# Shaping an Antibody Fv Against a DUF5678 Protein

The target is a DUF5678 domain-containing protein from Streptosporangiales.

Target sequence: MTSELAERKRALELLRTAFPDYRIVFSKGRWVAVSAGSPPEVFFAESPSRLCGQLFQAQLRAGGTVVPFRRAVPPRDGTAEAAP

Starting Fv, numbered sequentially along each chain: VH: EVQLVESGAEVKKPGASVKVSCKASGYDFDGYSIHWVRQAPGQRLEWMGWIIPVVDGTKYSQKFQDRVTITRDTSASTAYMELSSLRSEDTAIYYCARMELPVPGGPDGGLPYALDYWGQGTLVTVSS VL: QSALTQPASVSGSPGQSITISCTGTSSDGERYGDISWFQQHPGKAPKLMLYDDSKRPSGVSSRFSGSKSGNTASLTISGLQAEDEADYYCSSLTSSNKWVFGGGTKLTVL

This is the structural model for those sequences.
């Protein structure tokens, strides 16, 4: 196993442990996470640290109260995210 | 050009299995789910399940969950639907269709939660 | 599975406008997301005409429009043409991440 493959495997294990509500893979040179929620969302990043930042921010938005099982809300005319 | 090309028509006997392929091209396969929808002669469209190929995540209709398996080969940009224990009422056209997964903070011009491209359909006939 | 109810058939003359309704029930505990509309000619795969209740994909005529009020979505086709004769299906992705299709509406152009 090359050093880069070993580092990738360790990063995947750390990310999966930190974000158990996501399925996380490395695919075609990209770090990818898919939410387990409803509806599912996809995150792409060039590095594990960037992916970690994206997922942490996503948890902060969800942690603002109960997020309903509905489609992701498209951006609206300068309005904030919809909340239940 | 976005295309979903399905495998050819199949004739099966009751009790057999069928595996239909759906080869995708012209887009980033990792950003989409693939959905399987069937249509019996003269009947409505019926959703069977979906796969998110990049993470091998699946969800099945309760009606089919005991008989359907959806898989993929990401390197071939191909999804598969296998239906087992075939019955005469499984005679139908089987479609694959793609759906864009939303990217939070991504461009607003996408088609989230839209089955925007469909395969040509695969006729599966189940007869004794 | 959740039901989306459509009329079995509608008809109109060339140049007229017609509207096809799609009504969801809430009795099953499911919530319906945005409505999509599909056109299906005989022997062909469905074609997406509208998504997100009212948005048109590139290449779909502005004669096709959509709206939603309460549990009822509507597809309106203006300036009816012979080529519009087809089956039309509404659909929604439910709160449990399952697709539901309406029973379909056969549009006849007289």
């Amino acid at each position: 196993m090359t050093s880069e493959l070993a580092e990738r495997k360790r990063a995947l294990e750390l990310l999966r442990t930190a974000f158990p509500d996501y399925r996380i893979v490395f695919s075609k040179g990209r770090w990818v996470a898919v939410s387990a929620g409803s509806p599912p969302e996809v995150f792409f990043a060039e590095s594990p640290s960037r992916l970690c930042g994206q997922l942490f921010q996503a948890q902060l938005r969800a942690g603002g109260t109960v997020v309903p099982f509905r489609r992701a809300v498209p951006p609206r005319d300068g309005t904030a995210e919809a909340a239940p | 050009e976005v295309q979903l090309v399905e495998s050819g028509a199949e004739v099966k006997k009751p009790g057999a299995s069928v595996k239909v392929s759906c080869k995708a091209s012209g887009y980033d396969f990792d950003g989409y789910s693939i959905h399987w929808v069937r249509q019996a002669p003269g009947q409505r469209l019926e959703w069977m399940g979906w796969i998110i190929p990049v993470v091998d995540g699946t969800k099945y209709s309760q009606k089919f969950q005991d008989r359907v398996t959806i898989t993929r080969d990401t390197s071939a940009s191909t999804a598969y639907m296998e239906l087992s224990s075939l019955r005469s009422e499984d005679t139908a056209i089987y479609y694959c269709a793609r759906m864009e997964l939303p990217v939070p903070g991504g461009p607003d011009g996408g088609l989230p939660y839209a089955l925007d491209y469909w395969g040509q359909g695969t006729l599966v006939t189940v007869s004794s | 599975q959740s039901a989306l109810t459509q009329p079995a058939s509608v008809s109109g003359s060339p140049g007229q406008s017609i509207t096809i309704s799609c009504t969801g029930t809430s009795s099953d505990g499911e919530r319906y997301g945005d409505i999509s509309w599909f056109q299906q000619h005989p022997g062909k795969a469905p074609k997406l005409m509208l998504y997100d209740d009212s948005k048109r994909p590139s290449g779909v005529s502005s004669r096709f429009s959509g709206s939603k009020s309460g549990n009822t979505a509507s597809l309106t086709i203006s300036g009816l043409q012979a080529e519009d004769e087809a089956d039309y299906y509404c659909s929604s992705l439910t709160s449990s991440n399952k697709w539901v299709f309406g029973g379909g509406t056969k549009l006849t152009v007289l």

All structures and binding effects here are computed estimates that only experiments could confirm.

## CDR-H2 and the target's strands

Where does the heavy-chain I52M mutant stand against the starting design, our current lead?

Result: Far behind in predicted binding. Heavy-chain Ile52 rests against target Val34 and Pro40, whereas the mutant cannot be placed reliably on the target. Methionine is also hydrophobic, so the site may depend on isoleucine's compact, branched shape.

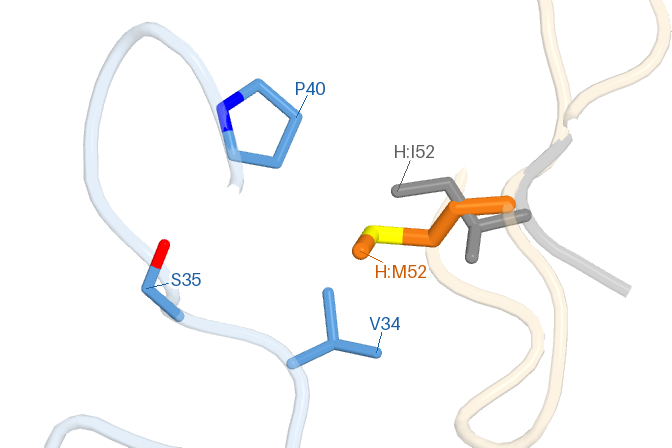
Heavy-chain I52M is overlaid on the earlier pose, with the old side chain gray, the new one orange, and target Val34, Ser35 and Pro40 blue. The close-ups each come from a single predicted structure, whose polar contacts are dashed; the discussion ignores those that don't recur across predictions.

Is heavy-chain V54I likely to strengthen binding?

Result: No, it is predicted to weaken it. Heavy-chain Val54 sits against target Val32, on a strand. Isoleucine adds just one carbon, yet no dependable binding arrangement emerges, which suggests there is little room to spare.

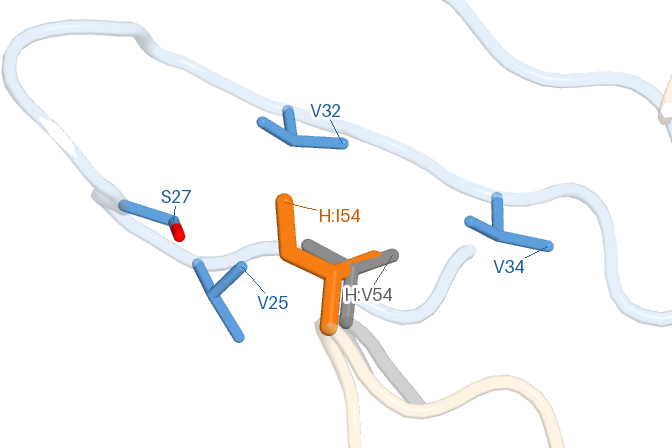
Heavy-chain V54I is shown near target Val25, Val32 and Val34.

What is your verdict on heavy-chain V55S: a help, a hindrance, or neither?

Result: A large predicted hindrance. Heavy-chain Val55 nestles against target Arg23, Val25 and Val34, and its backbone hydrogen-bonds to that arginine. The mutant's placement is uncertain, but a small, polar serine would probably cover this largely nonpolar patch poorly.

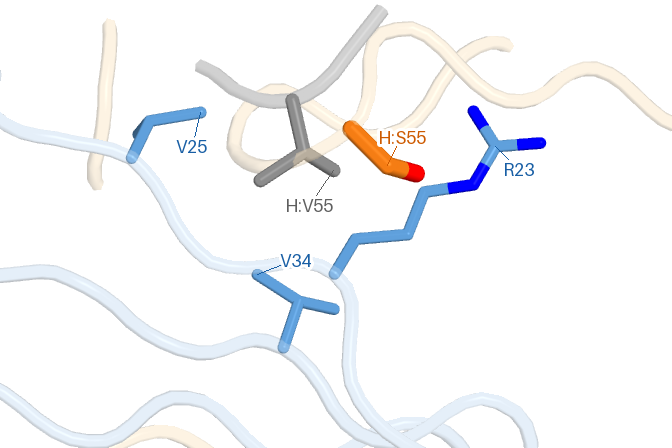
Heavy-chain V55S is shown with target Arg23, Val25 and Val34.

How does heavy-chain V55Q compare with the current lead?

Result: Behind it in predicted binding, though by less than serine. Again the complex is too uncertain to read. Glutamine's longer side chain might replace some of valine's contact with target Val25 and Val34, but neither polar residue appears to suit the patch.

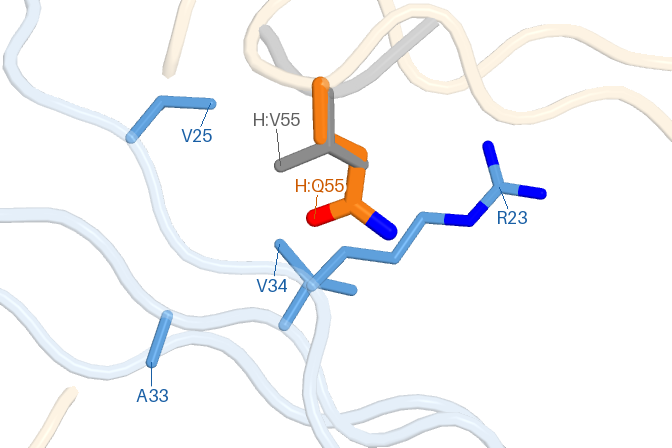
Heavy-chain V55Q appears beside target Arg23, Val25, Ala33 and Val34.

Should we expect tighter binding from heavy-chain V54L + light-chain R31P?

Result: No, binding is predicted to be much weaker. Light-chain Arg31 has no stable target contact, and the mutant has no trustworthy pose. Leucine may fit poorly against target Val32, or proline may distort CDR-L1; the paired changes cannot tell us which.

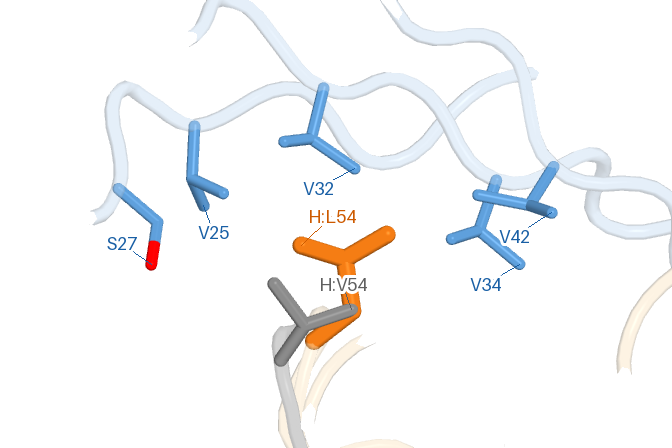
Heavy-chain V54L is drawn among target Val25, Val32, Val34 and Val42.

Does heavy-chain D56Y help, hinder, or do neither?

Result: Neither, really, by prediction. Heavy-chain Asp56 hydrogen-bonds to target Arg23 through its backbone, and tyrosine keeps that bond. The ring also meets target Pro75, without evident benefit, so aspartate stays.

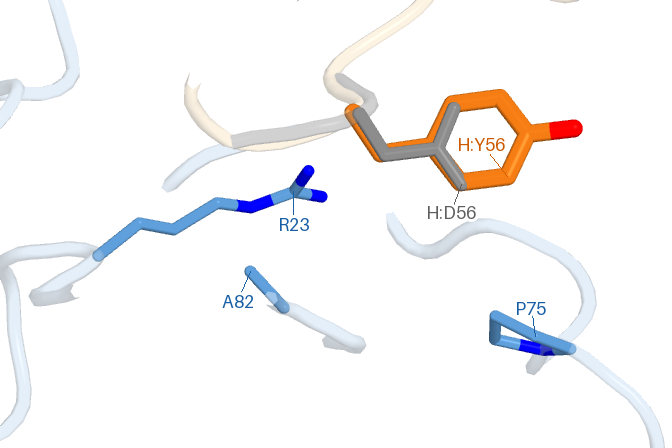
Heavy-chain D56Y is shown with target Arg23, Pro75 and Ala82.

Where would you place heavy-chain I52L relative to the current lead?

Result: Far behind in computed binding. No reliable pose shows whether the contacts with target Val34 and Pro40 survive. Leucine has isoleucine's atoms but branches one carbon farther out, so this mutant, like the methionine one, points to shape mattering beyond hydrophobicity.

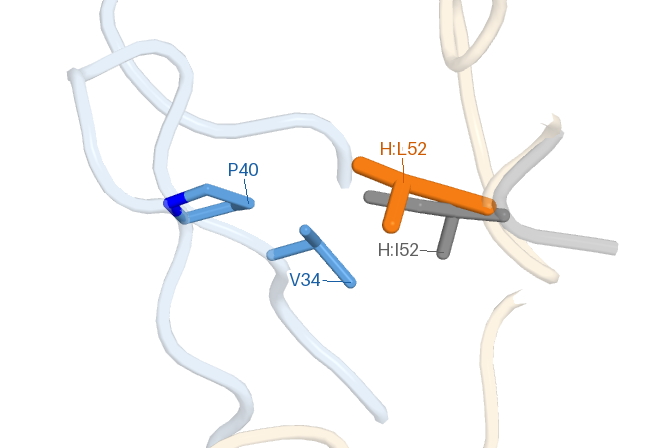
Heavy-chain I52L appears next to target Val34 and Pro40.

## CDR-H1 and CDR-H3

Is heavy-chain D30N+V103I likely to improve binding?

Result: No, the prediction is weaker binding. Heavy-chain Asp30 forms salt bridges with target Lys28 and Arg30 and a hydrogen bond with target Ser27, while heavy-chain Val103 lies against target Phe44. Losing the negative charge is a plausible cause, but the mutant's geometry is unresolved and the bulkier isoleucine could also contribute.

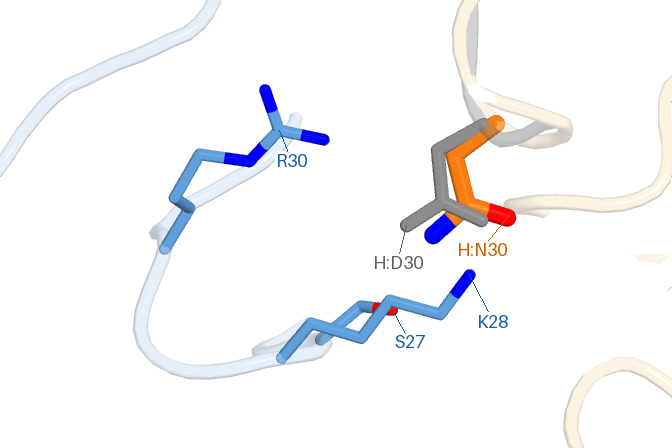
Heavy-chain D30N is shown with target Ser27, Lys28 and Arg30.

How would you judge heavy-chain P104Y: help, hindrance, or neither?

Result: A large help to predicted binding, and this mutant becomes the current lead. Heavy-chain Pro104 touches target Glu41 and Phe43. Tyrosine keeps those contacts and extends to Gln54, Ala58 and Arg61 in the target's helical region. It also makes a backbone hydrogen bond with target Val42, perhaps because it has the amide hydrogen that proline lacks.

The binder shifts, bringing heavy-chain Leu101 and Tyr113 against target Pro40 and letting the backbone of light-chain Thr94 hydrogen-bond to target Ser38.

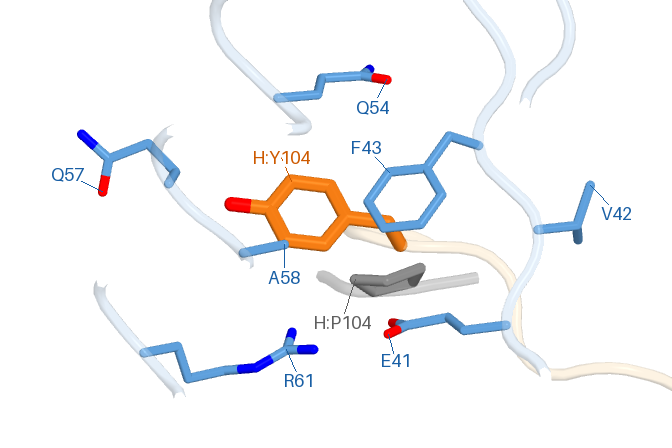
Heavy-chain P104Y is drawn with target Glu41, Val42, Phe43, Gln54, Ala58 and Arg61.

## The light-chain loops and CDR-H3

Where does light-chain K55W stand against the current lead?

Result: Level with it in predicted binding, so the change is left out. Although the pose moves, neither lysine nor tryptophan at this CDR-L2 position makes lasting contact with the target, which probably explains the indifference.

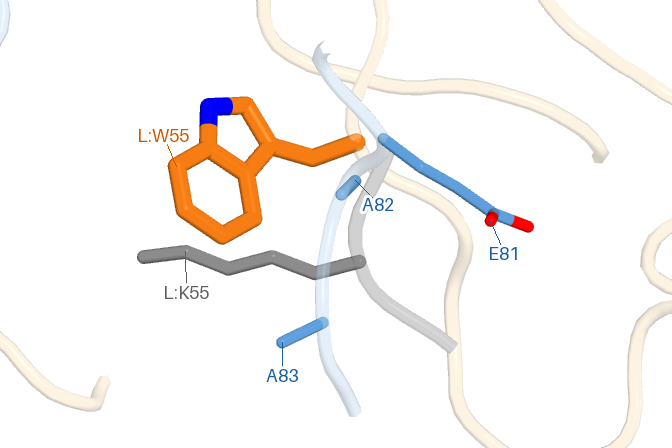
Light-chain K55W is shown with target Glu81, Ala82 and Ala83.

Would heavy-chain Y104Q be expected to strengthen binding?

Result: No, it is predicted to weaken it greatly. Glutamine keeps the backbone bond to target Val42 and the contact with Phe43, but gives up target Glu41, Gln54, Ala58 and Arg61. As the binder moves, heavy-chain Leu101 and Tyr113 also stop packing against target Pro40. The backbone bond alone thus seems insufficient to explain tyrosine's advantage.

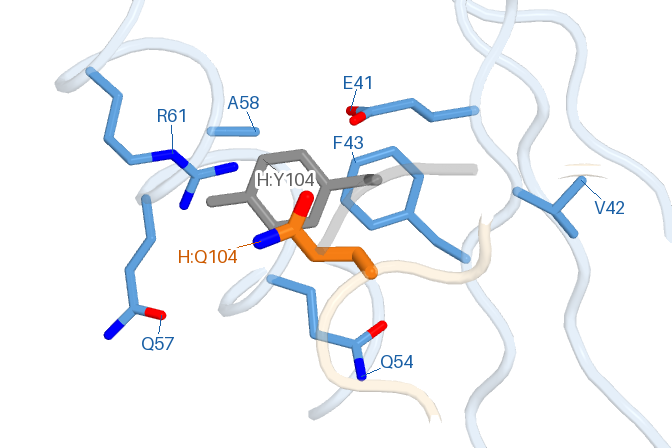
Heavy-chain Y104Q appears among target Glu41, Val42, Phe43, Gln54 and Arg61.

Is heavy-chain E100R + light-chain N97G a help, a hindrance, or neither?

Result: Neither, as computed, and the current lead stays. Heavy-chain position 100 makes no persistent target contact with either charge. Light-chain Asn97 hydrogen-bonds to target Ser38 and the backbone of Gly37, whereas glycine only grazes that serine.

The backbone bonds from light-chain Thr94 and Ser95 to target Ser38 also disappear, as does the packing of heavy-chain Tyr113 against target Pro40. These loop contacts may be worth little, unless the arginine offsets their loss.

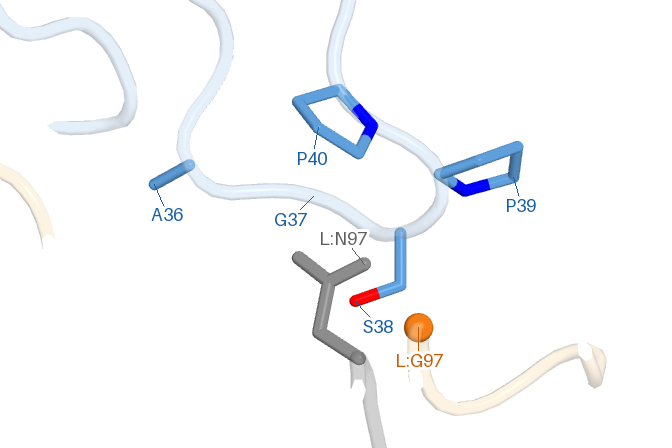
Light-chain N97G is shown beside target Gly37, Ser38, Pro39 and Pro40.

Does heavy-chain Y104F come out ahead of the current lead, behind it, or level?

Result: Level in predicted binding, so tyrosine stays. Phenylalanine preserves tyrosine's packing and its backbone bond to target Val42, and also touches target Gln57. Heavy-chain Tyr113 loses its packing with target Pro40, and light-chain Thr94 its bond to target Ser38. Set beside proline and glutamine, this suggests that the aromatic ring matters and the hydroxyl is optional.

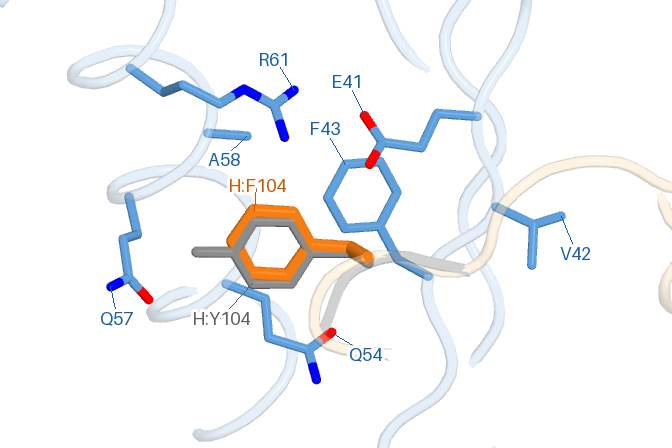
Heavy-chain Y104F is drawn with target Glu41, Phe43, Gln54, Gln57 and Arg61.

Is light-chain R56W+N97W likely to tighten binding?

Result: No, it is predicted to be neutral, and neither change is kept. Light-chain position 56 has no regular partner on the target before or after. Light-chain Trp97 trades asparagine's hydrogen bonds for packing along target Ser38, Pro39 and Pro40.

In the shifted pose, heavy-chain Leu101 leaves target Pro40, heavy-chain Tyr113 loses a hydrogen bond to that proline's backbone, and heavy-chain Tyr104 leaves target Arg61. The gains and losses may simply cancel.

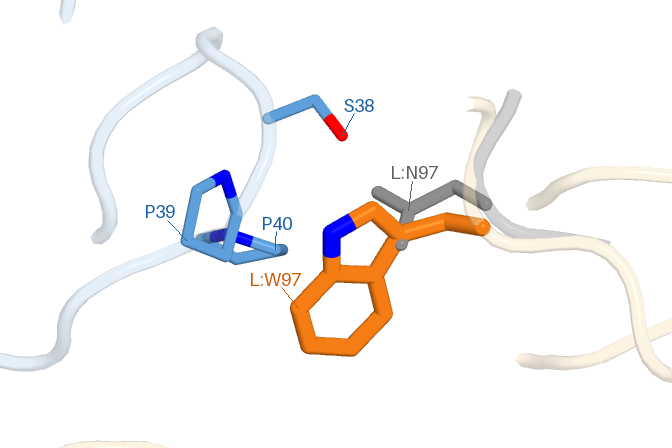
Light-chain N97W appears alongside target Ser38, Pro39 and Pro40.

What is your call on heavy-chain P102R: help, hindrance, or neither?

Result: A predicted help, and it joins heavy-chain P104Y in the current lead. Arginine keeps proline's backbone hydrogen bond with target Val42 but loses its packing against target Glu41. The binder shifts, and heavy-chain Leu101 parts from target Pro40. These contacts do not explain the gain, and no salt bridge to the glutamate appears. Removing proline might let the loop settle more comfortably.

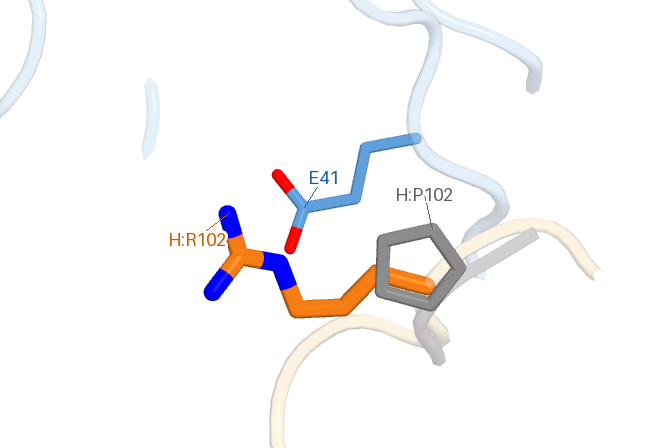
Heavy-chain P102R is shown with target Glu41.

## CDR-H1, CDR-L3 and CDR-H2

Where does heavy-chain F29D + light-chain S95K stand relative to the current lead?

Result: Ahead in predicted binding, and both changes are carried forward. Heavy-chain Phe29 only brushes target Lys28, whereas aspartate forms a salt bridge with it, as heavy-chain Asp28 now does too. Light-chain Lys95 retains serine's backbone bond to target Ser38.

The pose adjusts so that heavy-chain Tyr104 gains a hydrogen bond to target Glu41 and a backbone bond with target Phe44, while leaving target Gln54 and Ala58. The added charge pairing is an appealing explanation, but neither change is tested alone.

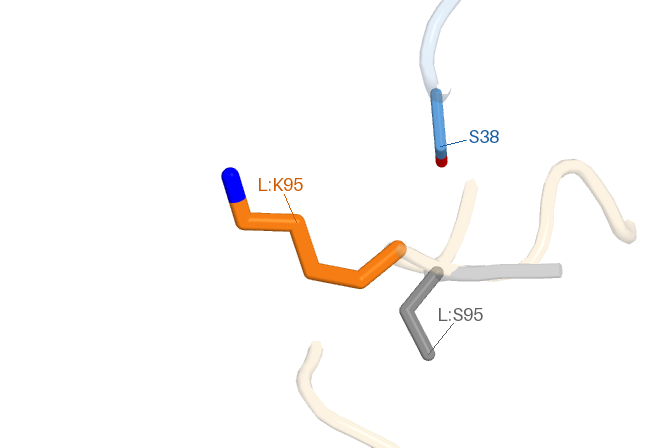
Light-chain S95K is drawn next to target Ser38.

Is heavy-chain V54Y likely to strengthen binding?

Result: No, predicted binding falls sharply, and valine stays. Tyrosine maintains contact with target Val32 and reaches target Phe44. However, heavy-chain Asp28 loses its salt bridge to target Lys28, and heavy-chain Asp30 and Val55 lose their hydrogen bonds to target Ser27 and Arg23, respectively. The ring probably pushes its neighbors out of place, consistent with the poor showing of the isoleucine and leucine mutants here.

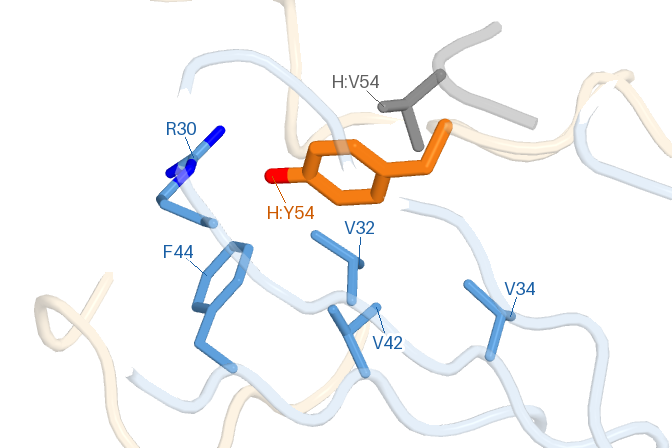
Heavy-chain V54Y is shown among target Arg30, Val32, Val34, Val42 and Phe44.

## The whole interface

The best design carries heavy-chain F29D+P102R+P104Y and light-chain S95K. It is predicted to bind far better than the starting design, and its interface is modelled with confidence.

Final sequence: VH: EVQLVESGAEVKKPGASVKVSCKASGYDDDGYSIHWVRQAPGQRLEWMGWIIPVVDGTKYSQKFQDRVTITRDTSASTAYMELSSLRSEDTAIYYCARMELRVYGGPDGGLPYALDYWGQGTLVTVSS VL: QSALTQPASVSGSPGQSITISCTGTSSDGERYGDISWFQQHPGKAPKLMLYDDSKRPSGVSSRFSGSKSGNTASLTISGLQAEDEADYYCSSLTKSNKWVFGGGTKLTVL

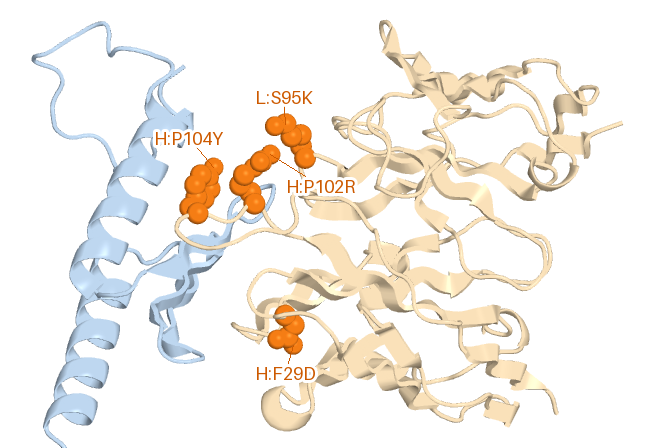
The final complex shows the target in pale blue and the binder in pale orange, with side chains that differ from the start as orange spheres.

What, then, does this target want from a binder? Against the target's strand residues Val25, Val32 and Val34, the predictions favor compact, beta-branched hydrophobic side chains: heavy-chain Ile52, Val54 and Val55. Facing target Lys28 and Arg30, they favor aspartates at heavy-chain positions 28 to 30, although that evidence comes from paired changes.

Along the target strand from Glu41 to Phe44, they favor backbone pairing with CDR-H3, arginine over proline at heavy-chain position 102, and above all an aromatic ring, tyrosine or phenylalanine, at heavy-chain position 104. The light-chain contacts around target Ser38 appear more forgiving.

The predictions argue against reshaping heavy-chain Ile52, enlarging heavy-chain Val54, making heavy-chain Val55 polar, or removing the ring of heavy-chain Tyr104. Extra aromatic bulk at heavy-chain position 56 or in CDR-L2 brings no computed benefit, so a large side chain seems to pay only where it fits the target without dislodging its neighbors.